Minibinder variants against a Methylobacterium DUF6894 protein

The target is a DUF6894 domain-containing protein from Methylobacterium. Its binding site comprises an exposed strand edge, the adjoining sheet face, nearby loops and the end of a helix.

Target sequence: MARYRFHATNGYAFVLDAVGRDVRRPERLTRRAVEVAESVMEELDDQEDWSEWSVTVHDLSGRRVLVQPFVSRAGGASQAA

Starting minibinder, 78 residues: HNMGNLTEKDKEDLKEAIELAKALLHKQKGISEKSLKEAETIPIRFRKTKDHKIFRFLFILIVGGKERRLTVIVTVNN

The binder's third strand pairs with the target's edge through backbone hydrogen bonds from Thr71 and Ile73 to target Tyr12, Phe14 and Leu16. Its first helix covers target His7, Phe14 and Ala18, while binder Arg47 and Arg56 form salt bridges with target Glu43 and Asp46, respectively.

All structures and outcomes here are computed from models of the interface, not measured. Each design is made from and compared with the template, the best binder up to that point. Residues belong to the binder unless attributed to the target.

1. With p.Leu25Phe/p.Ile73Tyr, predicted binding is essentially unchanged, and the starting binder remains the template. Helix position 25 rests against target Phe14 with either side chain. Tyr73 keeps the strand pairing and the contacts with target Val15 and Leu44, and adds a hydrogen bond to target Asp46. Elsewhere, Arg45 gains a salt bridge to target Asp45 as Arg47 loses its own, so gains and losses may cancel.

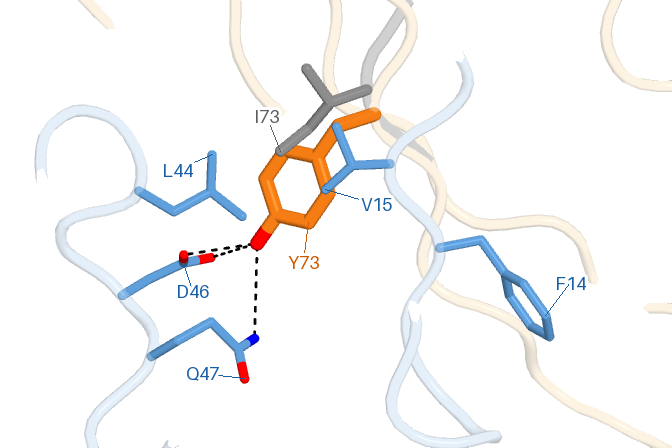
The p.Ile73Tyr edit, with the old side chain in gray, the new one in orange, and target Val15, Leu44 and Asp46 in blue. Here and below, any dashes link polar atoms that lie close in one sampled model; the text counts only contacts that most of the models share.

2. The edit p.Val72Lys makes predicted binding far weaker and is dropped. Val72, on the pairing strand, lies against target Leu16, whereas the lysine variant cannot be placed reliably on the target. A charge is probably costly beside this nonpolar side chain.

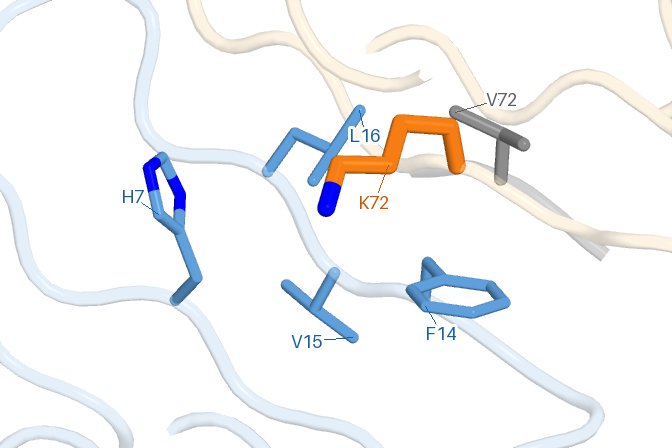
The p.Val72Lys variant laid onto the template's pose, near target His7, Phe14 and Leu16.

3. Predicted binding is much weaker for p.Leu24Lys/p.Ile73Arg, so the template stands. Leu24 contacts target His7 from the helix, and Ile73 meets target Val15 and Leu44. The variant yields no dependable complex. Both edits put a charge where a hydrophobic side chain sits, and either could be responsible.

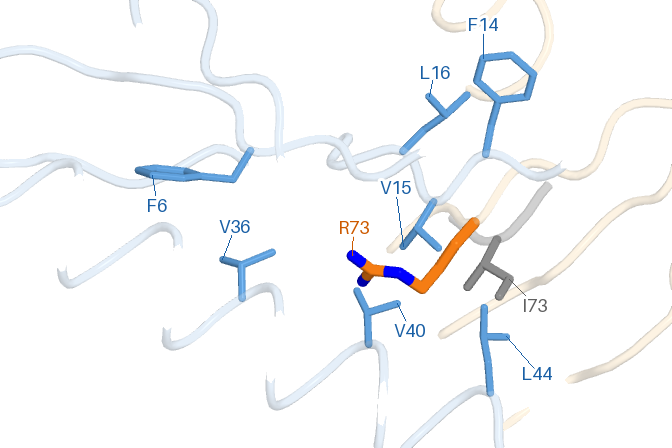
The p.Ile73Arg edit superimposed on the template's pose, with target Val15, Val40 and Leu44.

4. For p.Leu20Val/p.Gln28Arg, predicted binding is weaker, and neither helix edit is kept. In the template, Leu20 touches target Ala18, and Gln28 hydrogen-bonds to target His7 while leaning on target His58. The variant's placement is uncertain. Valine may be too short or arginine a poor fit, but their effects cannot be separated.

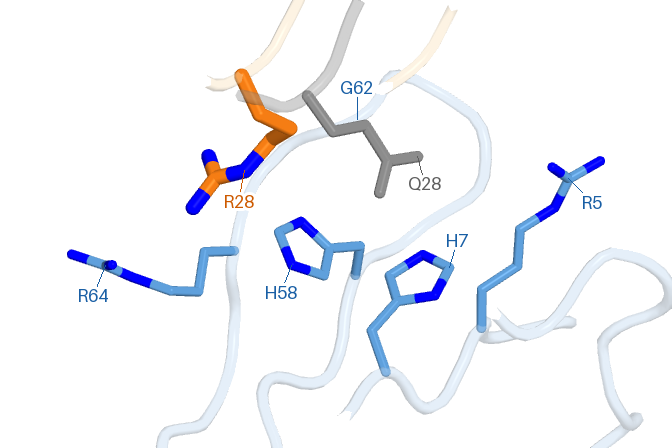
The p.Gln28Arg edit among target His7, His58, Gly62 and Arg64.

5. The pair p.Leu25Phe/p.Asn77Val leaves predicted binding about level and is not adopted. Position 25 still meets target Phe14, and position 77, at the end of the third strand, still meets target Val19. A new hydrogen bond from Gln28 to the backbone of target Gly62 and a salt bridge from Arg45 to target Asp45 bring no evident benefit.

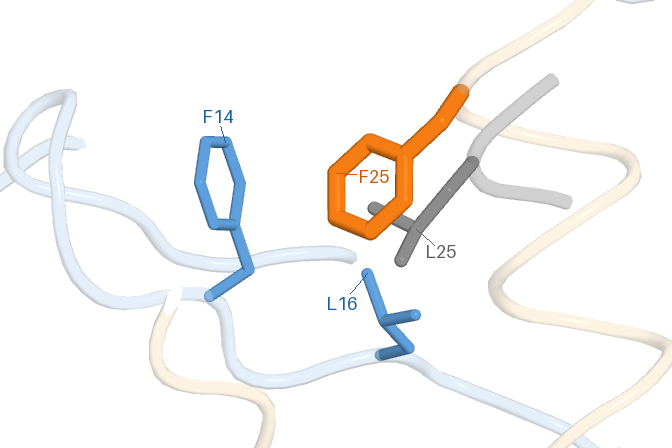
The p.Leu25Phe edit beside target Phe14 and Leu16.

6. With p.Leu20Phe/p.Asn77Ala, predicted binding is far stronger, and this design becomes the template. Where Leu20 reaches only target Ala18, Phe20 also spreads over target Arg5, His7 and Asp17. Ala77 retains little contact with target Val19, and Gln28 gains the hydrogen bond to target Gly62. The broad aromatic ring is the likelier contributor, although this design does not isolate it.

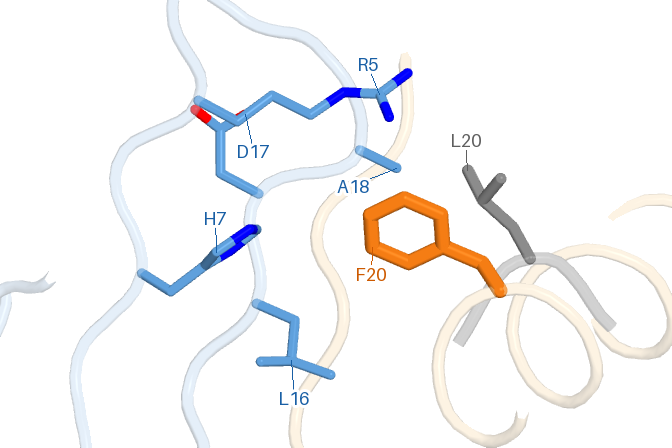
The p.Leu20Phe edit with target Arg5, His7, Asp17 and Ala18.

7. Predicted binding becomes far weaker with p.Phe20Ile, so Phe20 stays. Isoleucine reaches only target Ala18, and the bond from Gln28 to target Gly62 disappears. This single edit shows that position 20 matters in the model. Hydrophobicity alone seems insufficient, as the flat ring covers a surface that the branched side chains miss.

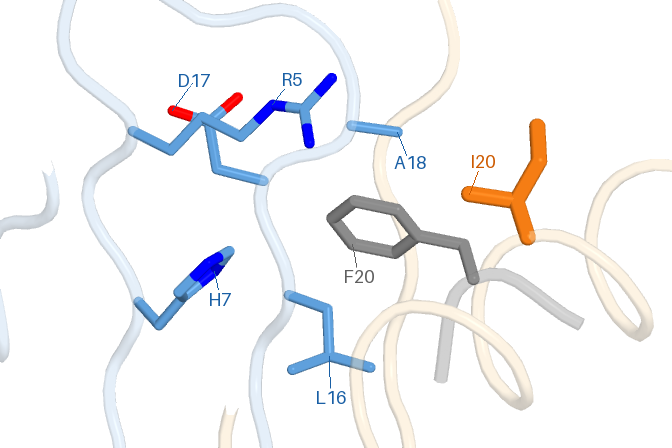
The p.Phe20Ile edit with target Arg5, His7, Asp17 and Ala18.

8. The edit p.Val74Trp gives much weaker predicted binding and is discarded. Val74 sits on the pairing strand against target Leu16, and no reliable binding arrangement emerges with tryptophan there. The large indole plausibly lacks room between the two proteins.

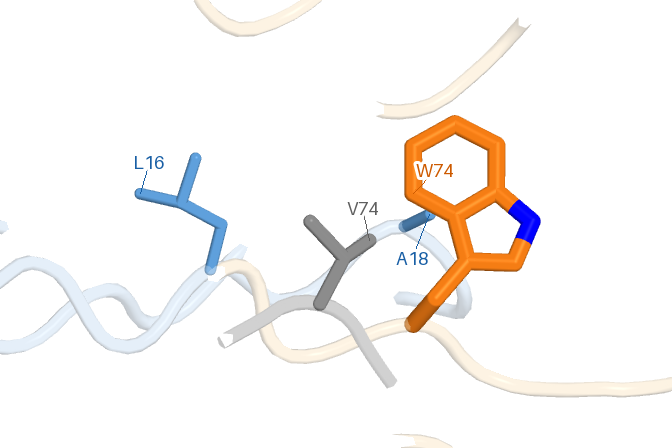
The p.Val74Trp variant overlaid on the template's pose, beside target Leu16 and Ala18.

9. For p.Phe20Met/p.Thr75Leu, predicted binding is far weaker, and the template is retained. Of the ring's partners, Met20 keeps only target Arg5. Leu75 preserves the third strand's backbone bonds to target Leu16 and Ala18 and adds contact with target Val15. The links from Gln28 to target Gly62 and from Arg47 to target Glu43 are lost. Design 7 points to the missing ring as the cause, though Leu75 may contribute.

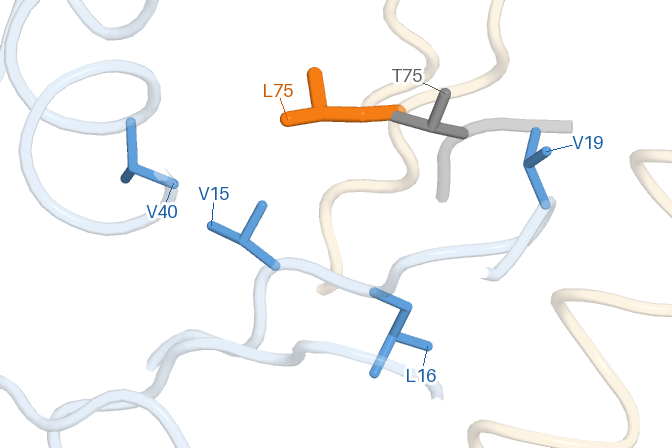
The p.Thr75Leu edit near target Val15, Leu16 and Val19.

10. Predicted binding is weaker with p.Gln28Thr/p.Thr71Trp, and both edits are dropped. The shorter Thr28 only grazes target His58 and lacks the hydrogen bond to target Gly62. Trp71 keeps threonine's backbone pairing and its contact with target Ala13. The visible losses lie at position 28, but a cost from tryptophan cannot be excluded.

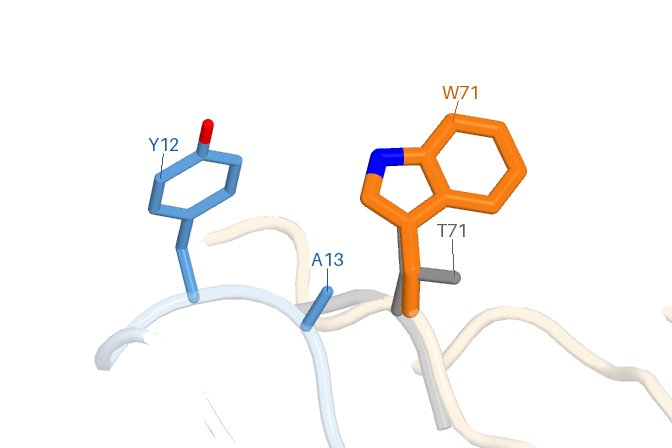
The p.Thr71Trp edit next to target Tyr12 and Ala13.

11. The edit p.Lys29Glu makes predicted binding stronger and enters the template. Both side chains lie against target Phe14 from the first helix, so the contacts do not explain the gain. A more favorable local charge balance is one possibility.

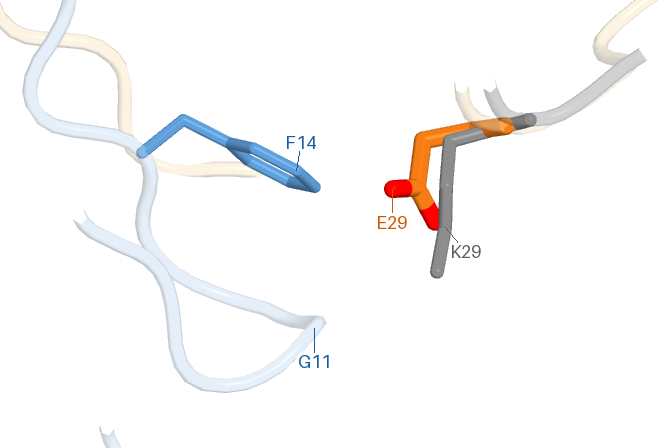
The p.Lys29Glu edit near target Gly11 and Phe14.

12. With p.Leu24Phe/p.Val76Met, predicted binding is stronger, and both edits are carried forward. Phe24 keeps leucine's contacts with target His7 and Leu16 and extends to target Phe14, while Phe20 now also meets target Leu16. Strand position 76 only brushes target Ala18 and Val19 before and after. Fuller packing beneath the helix is the probable explanation, although neither edit is tested alone.

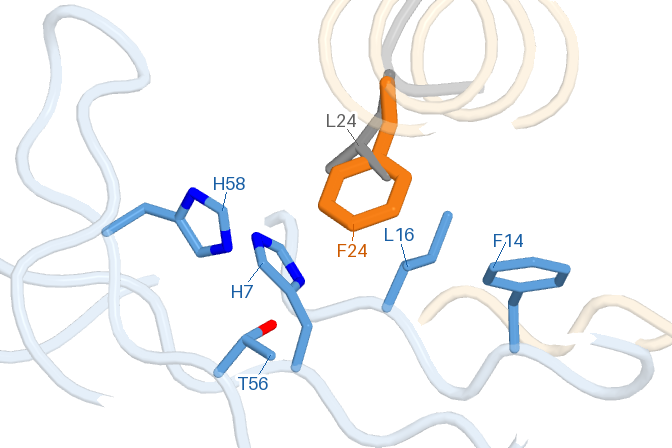
The p.Leu24Phe edit with target His7, Phe14 and Leu16.

13. Predicted binding hardly changes with p.Ala21Ile/p.Thr75Tyr, and the template stands. Helix position 21 remains at the fringe of target Leu16. Tyr75 keeps the backbone pairing and adds contact with target Val15. Val72 picks up target Phe14 as Val74 loses target Leu16, suggesting that packing is merely redistributed.

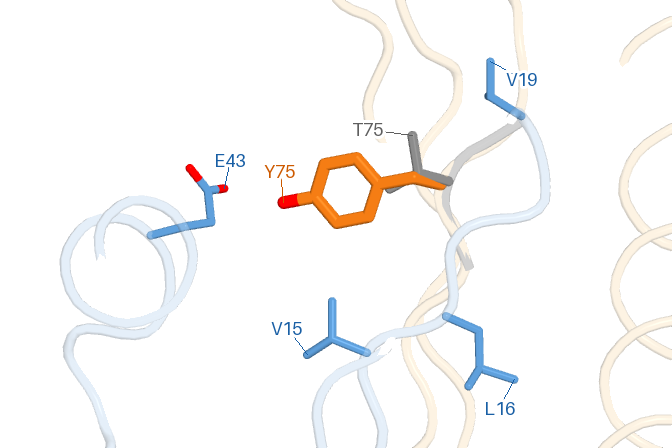
The p.Thr75Tyr edit near target Val15, Val19 and Glu43.

14. The pair p.Phe24Tyr/p.Arg56Tyr gives comparable predicted binding and is not kept. Tyr24 covers target His7, Phe14 and Leu16 as phenylalanine does, consistent with either ring serving. On the second strand, Tyr56 trades the salt bridge with target Asp46 for a hydrogen bond to target Glu43, so that bridge appears replaceable.

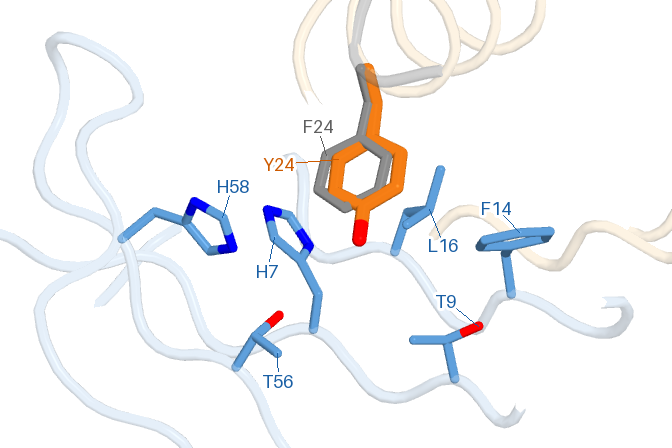
The p.Phe24Tyr edit among target His7, Thr9, Phe14 and Leu16.

15. With p.Glu29Tyr, predicted binding stays about the same, and Glu29 remains. Tyrosine also rests on target Phe14. Because a neutral residue does as well as glutamate, the gain in design 11 may owe more to removing lysine than to adding a negative charge.

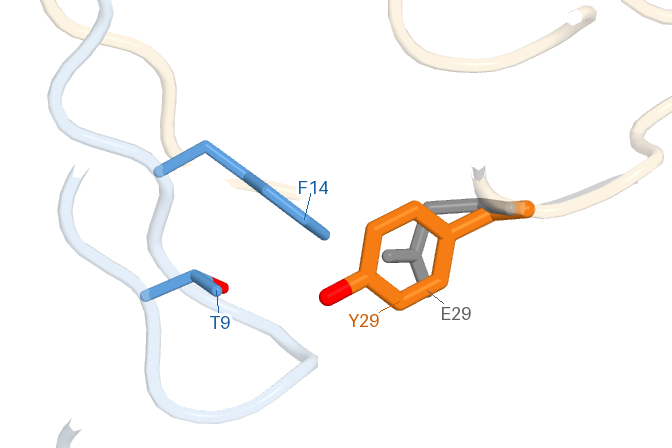
The p.Glu29Tyr edit beside target Thr9 and Phe14.

16. The edit p.His52Leu has no appreciable effect on predicted binding and is left out. Either residue at this second-strand position makes only glancing contact with target Val19, probably too little for its chemistry to matter.

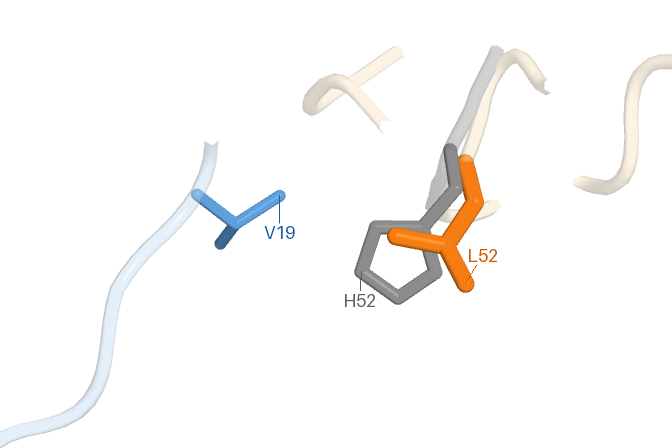
The p.His52Leu edit near target Val19.

Design 12 is the best overall, with far stronger predicted binding than the starting binder and a confidently modelled interface. It carries p.Leu20Phe/p.Leu24Phe/p.Lys29Glu/p.Val76Met/p.Asn77Ala.

Final sequence: HNMGNLTEKDKEDLKEAIEFAKAFLHKQEGISEKSLKEAETIPIRFRKTKDHKIFRFLFILIVGGKERRLTVIVTMAN

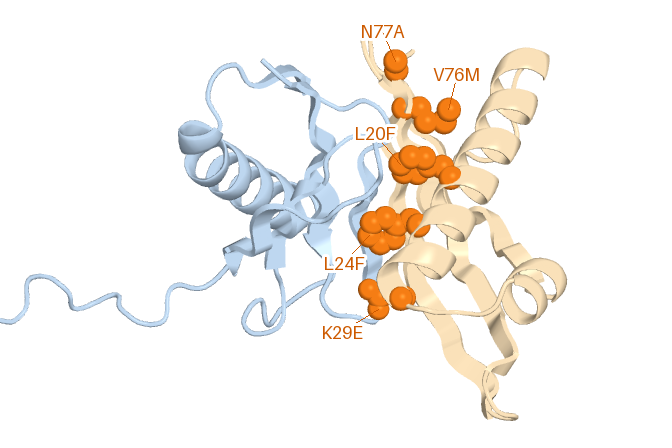
The final complex, with the target in pale blue, the binder in pale orange, and side chains that differ from the start as orange spheres.

The predictions favor a binder that pairs a strand with the target's edge and lays aromatic helix residues across the adjacent sheet. Positions 71, 73 and 75 supply the backbone hydrogen bonds. Compact nonpolar residues suit positions 72 and 74 against target Leu16, and isoleucine or tyrosine fits position 73. On the helix, the clearest preference is phenylalanine at 20, spanning target Arg5, His7 and Leu16 to Ala18. Paired edits also support an aromatic ring at 24 and glutamine at 28, within reach of target His58 and Gly62. At 29, glutamate or tyrosine is favored over lysine.

The models argue against losing the ring at 20, placing lysine at 72 or tryptophan at 74, and introducing positive charges at 24 and 73 together. The substitutions tried at 21, 25, 52 and 56 appear to offer little predicted gain.